# Mutating a nanobody against a Kitasatospora DUF952 protein

The target was a DUF952 domain-containing protein from Kitasatospora.

Target sequence: MILHLAPLDDWLRDPGRPYSATSLLTDGYIHCSPDEPTALAVANVFFAAAPDPLMALLIEEDRVEPMIRWEAPTGDRPPGTAPDVLFPHIYGRLNRTAVVGLEKLERGPDGRWARFLPWS

Starting nanobody, numbered sequentially along the chain: QVQLQESGGGLVQAGGSLRLSCAAAGRTFGDYDMGWFRQAPGKEREFVGTMFSKSGSTYYADSVKGRFIISRDNAKNTVYLQMNSLKPEDTAVYYCAAAPNLLQLILGDAYWGQGTQVTVSS

Structure prediction before any mutation:
Amino acid sequence: MILHLAPLDDWLRDPGRPYSATSLLTDGYIHCSPDEPTALAVANVFFAAAPDPLMALLIEEDRVEPMIRWEAPTGDRPPGTAPDVLFPHIYGRLNRTAVVGLEKLERGPDGRWARFLPWS
Amino acid sequence: QVQLQESGGGLVQAGGSLRLSCAAAGRTFGDYDMGWFRQAPGKEREFVGTMFSKSGSTYYADSVKGRFIISRDNAKNTVYLQMNSLKPEDTAVYYCAAAPNLLQLILGDAYWGQGTQVTVSS
């Protein structure tokens, strides 16, 4: 199980087509996290000002059609992650059938992302 | 197992209002997340809005936020889309959909209505 963070609008755009993140255009792959604690750290570093709701797409690796590479962070490692953390990168548009769950990130009183909640 | 039928479409002038209905027949309507989608000729299907079964809360695409309101009447097994301040770009066939959760709704693993045409003239 790997996680991808996206604004809900990005997931909902063009729902009949494979999912595409802006990072496919700019970086060549979709950024994912290996677990929830890592995804939360990423959210607070790179998505602090993201529009609400911010979602975690729960992705089953075995269902992902494009290649996945587990790679070192491409810049400063998010604080609170393991020193040797590797991040799964999806090299292509994500077949939506690989997504097995959706969770909403919730802000705490200080405005930081604090937890994941089932969204329905 | 669940059959959905949209109604209430038609021709309306820009700035006008319409209310679409989506009546369900069959099993418990209240166990499904409900969605409204639309498709203009030659374009991809577009998400309009959803109502979550458990919470009853709603979420809307930015293009319709503040103008469209989803409501539900569980006694009639009917969900509504109130469309206000209509614009020519709202012209499309509107579909309702029902799925056990939002993920299945977006994946298209849902029960779908046949659609109702909305045409907004300038």

All structures and effects on binding described here came from computation, not from experiment.

## 1. Tyr59Glu

The modelled interface deteriorated with Tyr59Glu, in the binder's CDR2. An aromatic ring gave way to a negative charge, but neither this design nor the start had a reliable pose, so contacts could not explain the result. The start remained the running best.

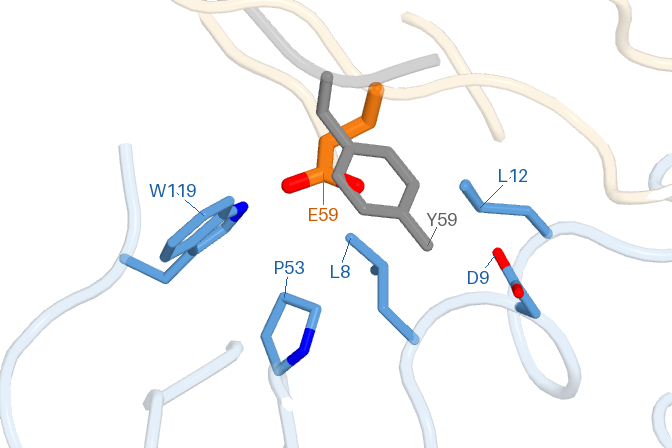
Tyr59Glu near target Leu8, Asp9, Leu12, Pro53 and Trp119, with the old side chain gray, the new one orange and target residues blue. Dashes in these pictures mark polar contacts in a single prediction; the description keeps to bonds found in a majority of the models.

## 2. Asp33Pro

Asp33Pro, in CDR1, also made the modelled interface deteriorate and was dropped. Proline removes a backbone NH and restricts the chain's shape, but with no dependable pose before or after, the cause stayed unknown.

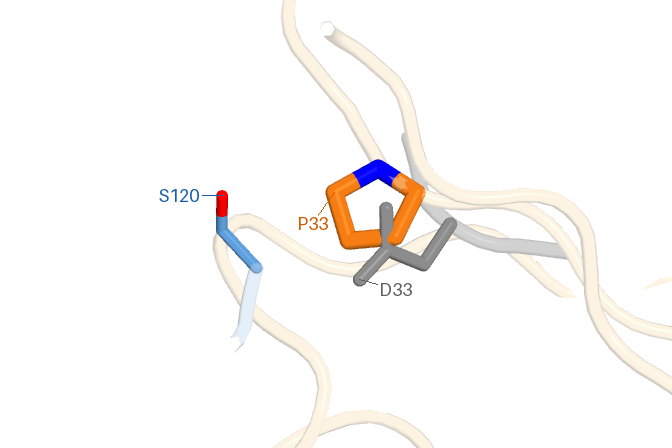
Asp33Pro beside target Ser120.

## 3. Ile106Val/Leu107Ala

With Ile106Val/Leu107Ala, both in CDR3, the modelled interface improved, and a credible pose emerged. Binder Val106 packed against target Trp11, Leu12, Pro15 and Arg96 and formed a backbone-to-backbone hydrogen bond with Gly16. Binder Ala107 only grazed target Gly16 and Arg96. Smaller side chains may have let the loop approach closely enough to pair backbones, though neither mutation could be credited alone. This design became the running best.

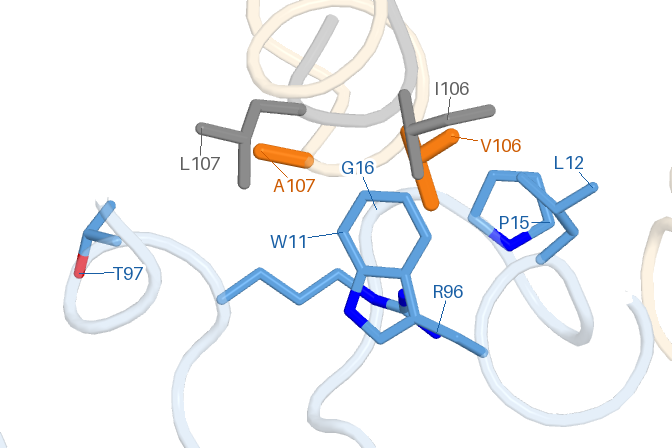
Ile106Val/Leu107Ala with target Trp11, Leu12, Pro15, Gly16, Arg96 and Thr97.

## 4. Phe52Ile

Phe52Ile, in CDR2, caused the modelled interface to deteriorate. The binder's phenylalanine had rested on Trp119 and Ser120 at the target's C-terminus, whereas the isoleucine design could not be placed with confidence. A side chain that branches next to the backbone may have fitted poorly here. Phe52 was retained.

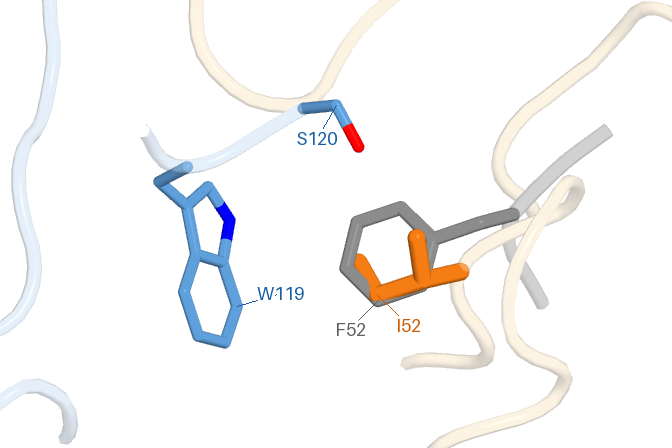
Phe52Ile next to target Trp119 and Ser120.

## 5. Ala107Tyr

The modelled interface deteriorated when Ala107Tyr was introduced. Alanine's light contact with target Gly16 and Arg96 might have suggested space to fill, yet the tyrosine design had no reliable pose. The ring may have been too large for the loop's close approach, and alanine stayed.

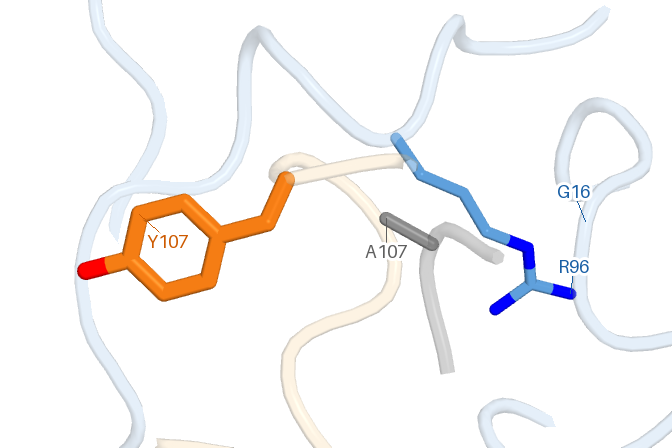
Ala107Tyr laid onto the earlier design's pose, with target Gly16 and Arg96.

## 6. Tyr59Arg/Ala107Gly

Tyr59Arg/Ala107Gly brought a large deterioration in the modelled interface and was discarded. In the running best, binder Tyr59 packed against target Leu8, Leu12 and Pro53 and hydrogen-bonded to Asp9. Arginine could in principle pair with that aspartate, but it lacks a ring to cover the nonpolar patch, while glycine at 107 could loosen CDR3. The pose became uncertain, and either mutation may have been responsible.

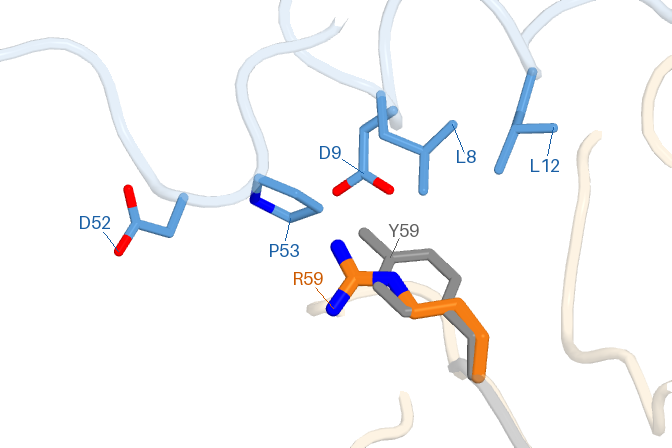
Tyr59Arg laid onto the earlier design's pose, with target Leu8, Asp9, Leu12, Asp52 and Pro53.

## 7. Phe52His/Ala107Pro

Under Phe52His/Ala107Pro, the modelled interface deteriorated sharply. Histidine replaced the ring that lay on target Trp119 and Ser120 with a more polar one, and proline constrained the backbone beside the hydrogen-bonding binder Val106. No trustworthy pose remained, and the two effects could not be separated. Neither mutation was kept.

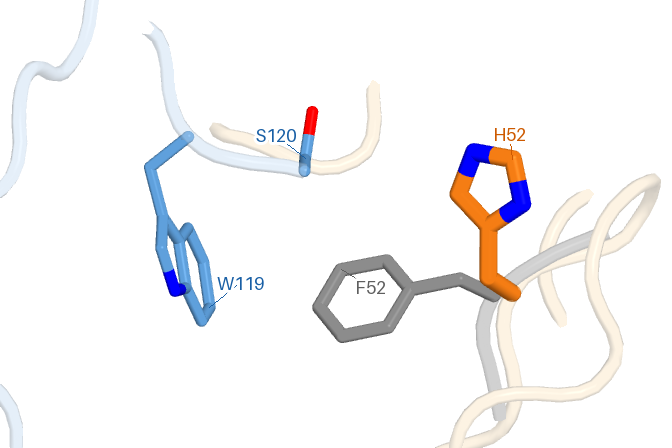
Phe52His laid onto the earlier design's pose, with target Trp119 and Ser120.

## 8. Ala107His

Ala107His led the modelled interface to deteriorate, so alanine stayed. As with tyrosine, a ring replaced the methyl group beside target Gly16 and Arg96, and the pose was no longer well defined. Both results suggested limited room at this position.

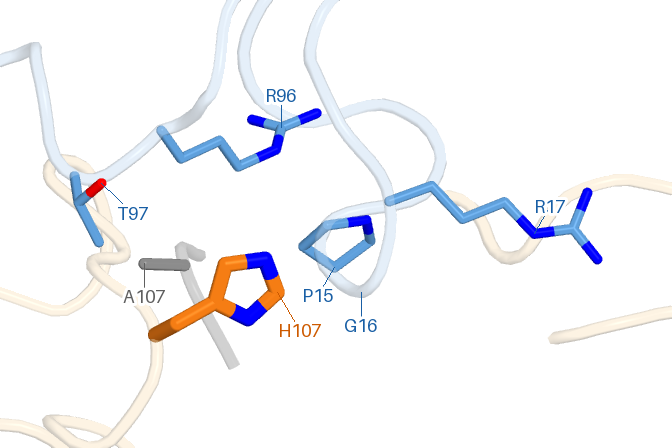
Ala107His among target Pro15, Gly16, Arg17, Arg96 and Thr97.

## 9. Leu103His

The modelled interface improved with Leu103His, in CDR3. The binder's leucine had packed against target Trp11, Val100, Gly101 and Leu102, while histidine lay along Val99, Val100 and Leu102. Binder Leu102 shifted its packing from target Leu12 to target Leu102, and framework Glu44 moved away from the like-charged target Asp14.

A flat, polar ring may have suited the edge of this target strand, and relief of the charge repulsion may also have helped. His103 joined the running best.

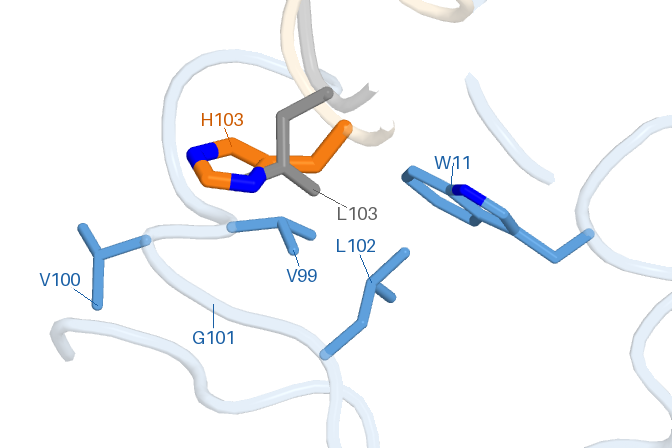
Leu103His with target Trp11, Val99, Val100, Gly101 and Leu102.

## 10. Phe52Ser

Phe52Ser improved the modelled interface and was carried forward. Where phenylalanine had packed against target Trp119 and Ser120, serine merely brushed Ser120, and binder Val106 also lost its contact with target Arg96. These losses did not explain the gain. Since isoleucine had fared worse than phenylalanine, one possibility is that a small, polar residue let the neighboring parts of the binder settle better.

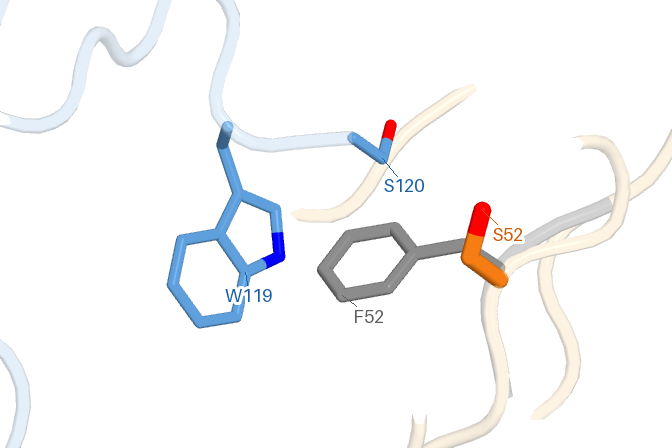
Phe52Ser beside target Trp119 and Ser120.

## 11. Ser52Ile/Tyr59Phe

The modelled interface deteriorated greatly with Ser52Ile/Tyr59Phe, and the running best was unchanged. Binder Tyr59 had by now added target Trp119 to its packing partners Leu8, Leu12 and Pro53. Phenylalanine kept the ring but lacked the hydroxyl for a hydrogen bond to target Asp9, and no convincing pose was found. Isoleucine at 52 had already been unfavorable, however, so this design did not establish the hydroxyl's value.

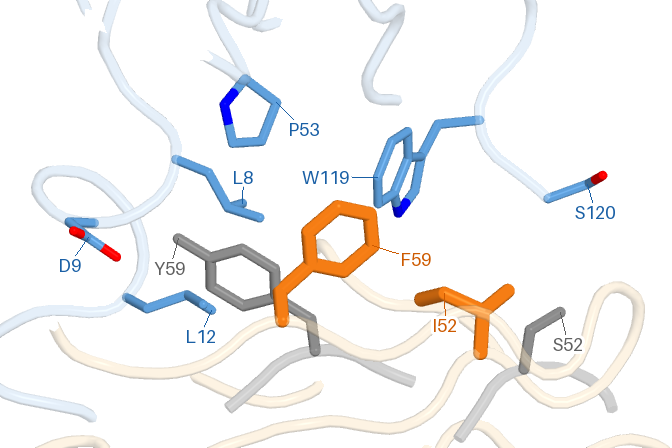
Ser52Ile/Tyr59Phe with target Leu8, Asp9, Leu12, Pro53, Trp119 and Ser120.

## 12. Ala107Arg

Ala107Arg produced a marked deterioration of the modelled interface. Alanine had packed against target Arg96. Arginine kept that contact, reached Thr97 and hydrogen-bonded to the backbone of Val99, but it also brought its positive charge close to target Arg63. Binder Glu44 again approached target Asp14. The two like-charge pairings, perhaps with the added bulk, plausibly outweighed the new contacts, and the mutation was rejected.

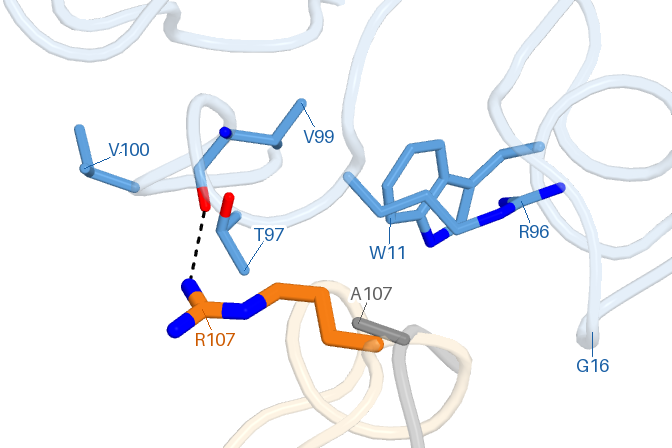
Ala107Arg with target Trp11, Gly16, Arg96, Thr97, Val99 and Val100.

## 13. Leu102Trp

With Leu102Trp, in CDR3, the modelled interface deteriorated severely. The binder's leucine had sat against target Leu102 and Trp119, and tryptophan left the design without a reliable pose. Although both side chains are hydrophobic, the rigid indole was probably too large for this spot. Leucine was retained.

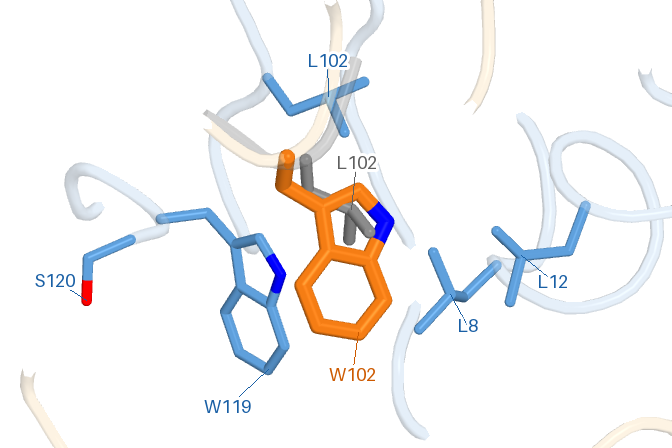
Leu102Trp near target Leu8, Leu12, Leu102, Trp119 and Ser120.

## 14. His103Leu

The reversion His103Leu made the modelled interface deteriorate substantially. In the running best, histidine packed along target Val99, Val100, Gly101 and Leu102 and now also hydrogen-bonded to the backbone of Val100. Leucine touched the same residues but lost that bond.

Elsewhere, binder Tyr59 lost target Leu12, and binder Ala107 lost target Arg96. Binder Glu44 pressed against target Asp14, whose backbone gained a hydrogen bond with that of binder Arg45. Histidine's polar contact may therefore have helped to position the whole binder, and His103 stayed.

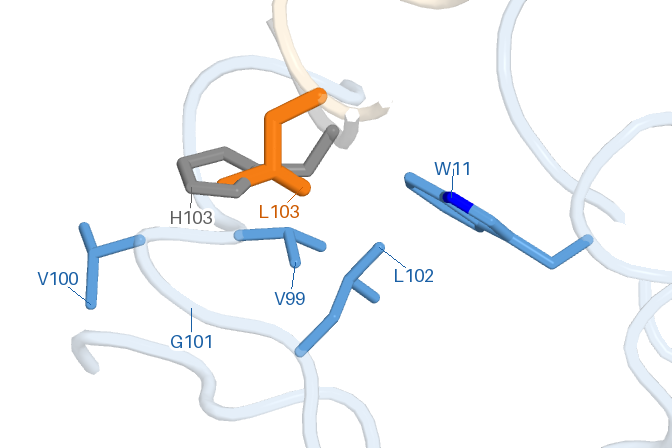
His103Leu with target Trp11, Val99, Val100, Gly101 and Leu102.

## 15. Leu102Tyr

A large deterioration of the modelled interface followed Leu102Tyr, which was dropped. As with tryptophan, replacing the leucine that met target Leu102 and Trp119 left the pose unresolved. The site appeared to prefer a compact aliphatic side chain to a large aromatic one.

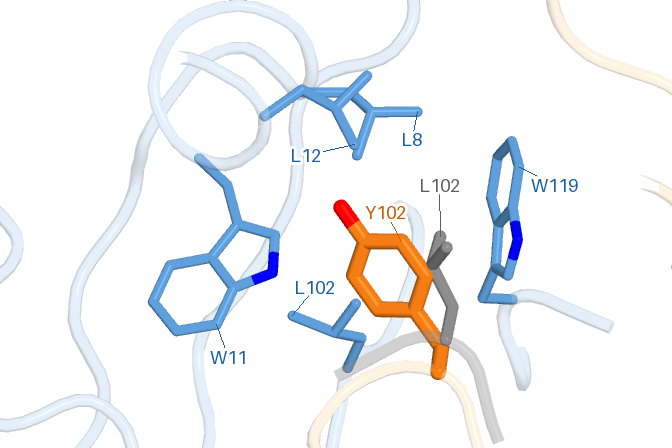
Leu102Tyr laid onto the earlier design's pose, with target Leu8, Trp11, Leu12, Leu102 and Trp119.

## 16. Leu102Trp/His103Leu

For Leu102Trp/His103Leu, the modelled interface deteriorated steeply. The pair added bulk beside target Leu102 and Trp119 and removed the side chain that hydrogen-bonded to target Val100. Each mutation had been damaging alone, and together they gave no credible pose. The running best stood.

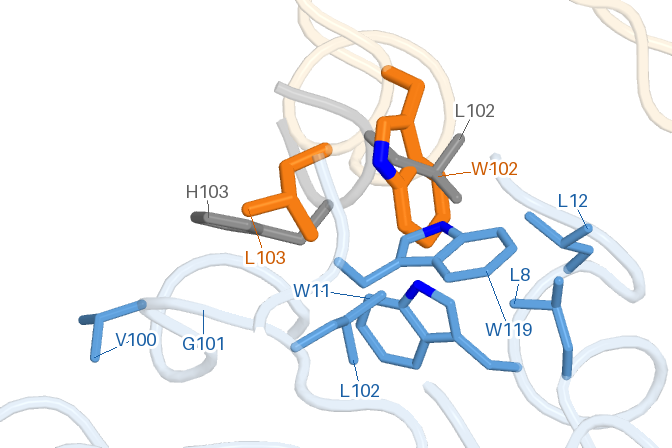
Leu102Trp/His103Leu with target Leu8, Trp11, Leu12, Val100, Gly101, Leu102 and Trp119.

## 17. Tyr59Gln

Tyr59Gln caused the modelled interface to deteriorate considerably. Glutamine still touched target Leu8 and Trp119 but lost Leu12, Pro53 and the hydrogen bond to Asp9. Binder His103 also lost its bond to target Val100, and binder Ala107 its packing on Arg96. As with His103Leu, binder Glu44 and Arg45 moved against target Asp14. Tyrosine's combination of a broad ring and a polar tip seemed to support distant contacts as well as its own, and it was kept.

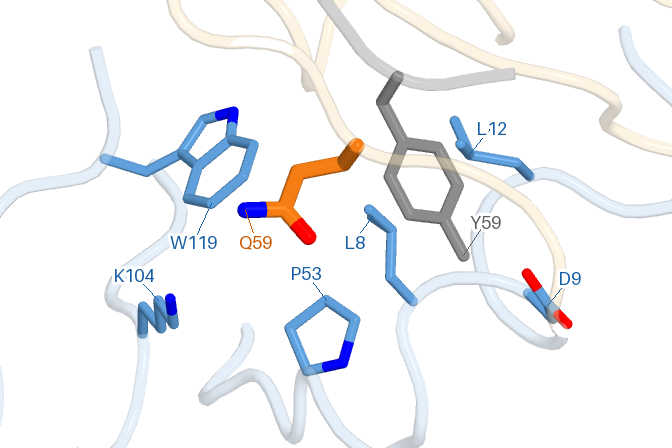
Tyr59Gln with target Leu8, Asp9, Leu12, Pro53, Lys104 and Trp119.

## 18. Leu102Trp/Ala107Arg

The modelled interface deteriorated heavily with Leu102Trp/Ala107Arg. Large side chains replaced the leucine against target Leu102 and Trp119 and the alanine against target Arg96, and the binder could no longer be placed reliably. This agreed with the effect of each mutation alone, and neither was adopted.

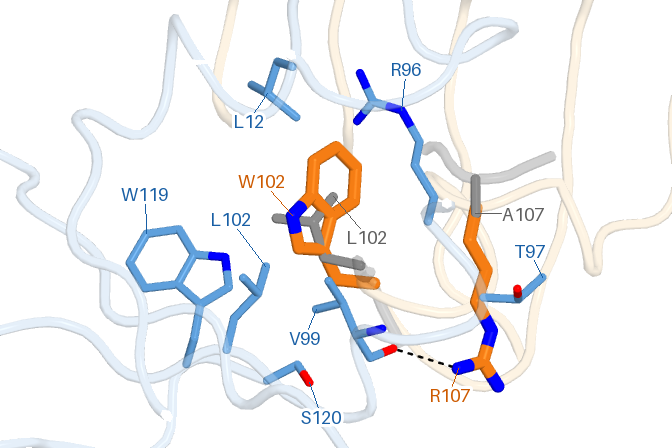
Leu102Trp/Ala107Arg with target Leu12, Arg96, Thr97, Val99, Leu102, Trp119 and Ser120.

## The best design and what the target favors

Design 10 was the best overall, carrying Phe52Ser/Leu103His/Ile106Val/Leu107Ala. Its modelled interface was greatly improved over the start, although it was predicted with only moderate confidence.

Final sequence: QVQLQESGGGLVQAGGSLRLSCAAAGRTFGDYDMGWFRQAPGKEREFVGTMSSKSGSTYYADSVKGRFIISRDNAKNTVYLQMNSLKPEDTAVYYCAAAPNLHQLVAGDAYWGQGTQVTVSS

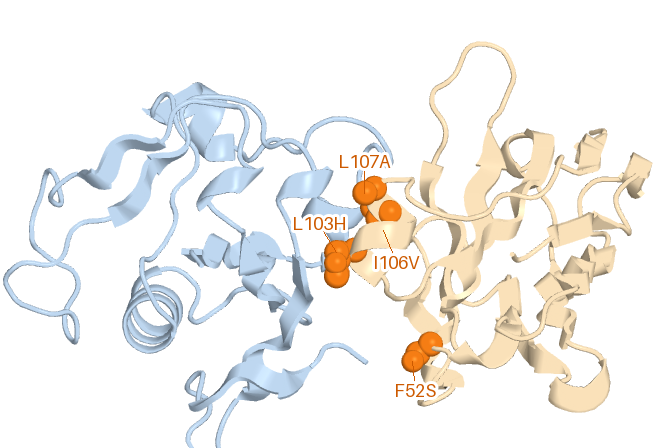
The whole final complex, with the target pale blue, the binder pale orange and side chains that differ from the start as orange spheres.

The predictions favored a binder that combined nonpolar packing with a few well-placed hydrogen bonds. In CDR2, Tyr59 covered target Leu8, Leu12, Pro53 and Trp119 while bonding to Asp9. In CDR3, position 102 favored leucine against target Leu102 and Trp119, and position 103 favored histidine, which could both pack along target residues 99 to 102 and bond to the backbone of Val100. The compact pair Val106 and Ala107 lay against target Trp11, Leu12, Pro15 and Arg96, with a backbone hydrogen bond to Gly16. At binder position 52, a small serine was preferred despite making little contact.

The framework contributed too, although it was never mutated. Binder Phe37 packed against target Pro15, Phe47 against Leu12, and Glu44 formed a salt bridge with Arg17. Binder Asp62 remained near the like-charged target Asp9.

The predictions argued against large aromatic residues at binder position 102, rings or arginine at 107, isoleucine at 52, proline at 33, and replacing Tyr59 or His103. They also tended to disfavor poses that brought binder Glu44 near target Asp14. Shape and charge compatibility appeared to matter more than simply adding contacts.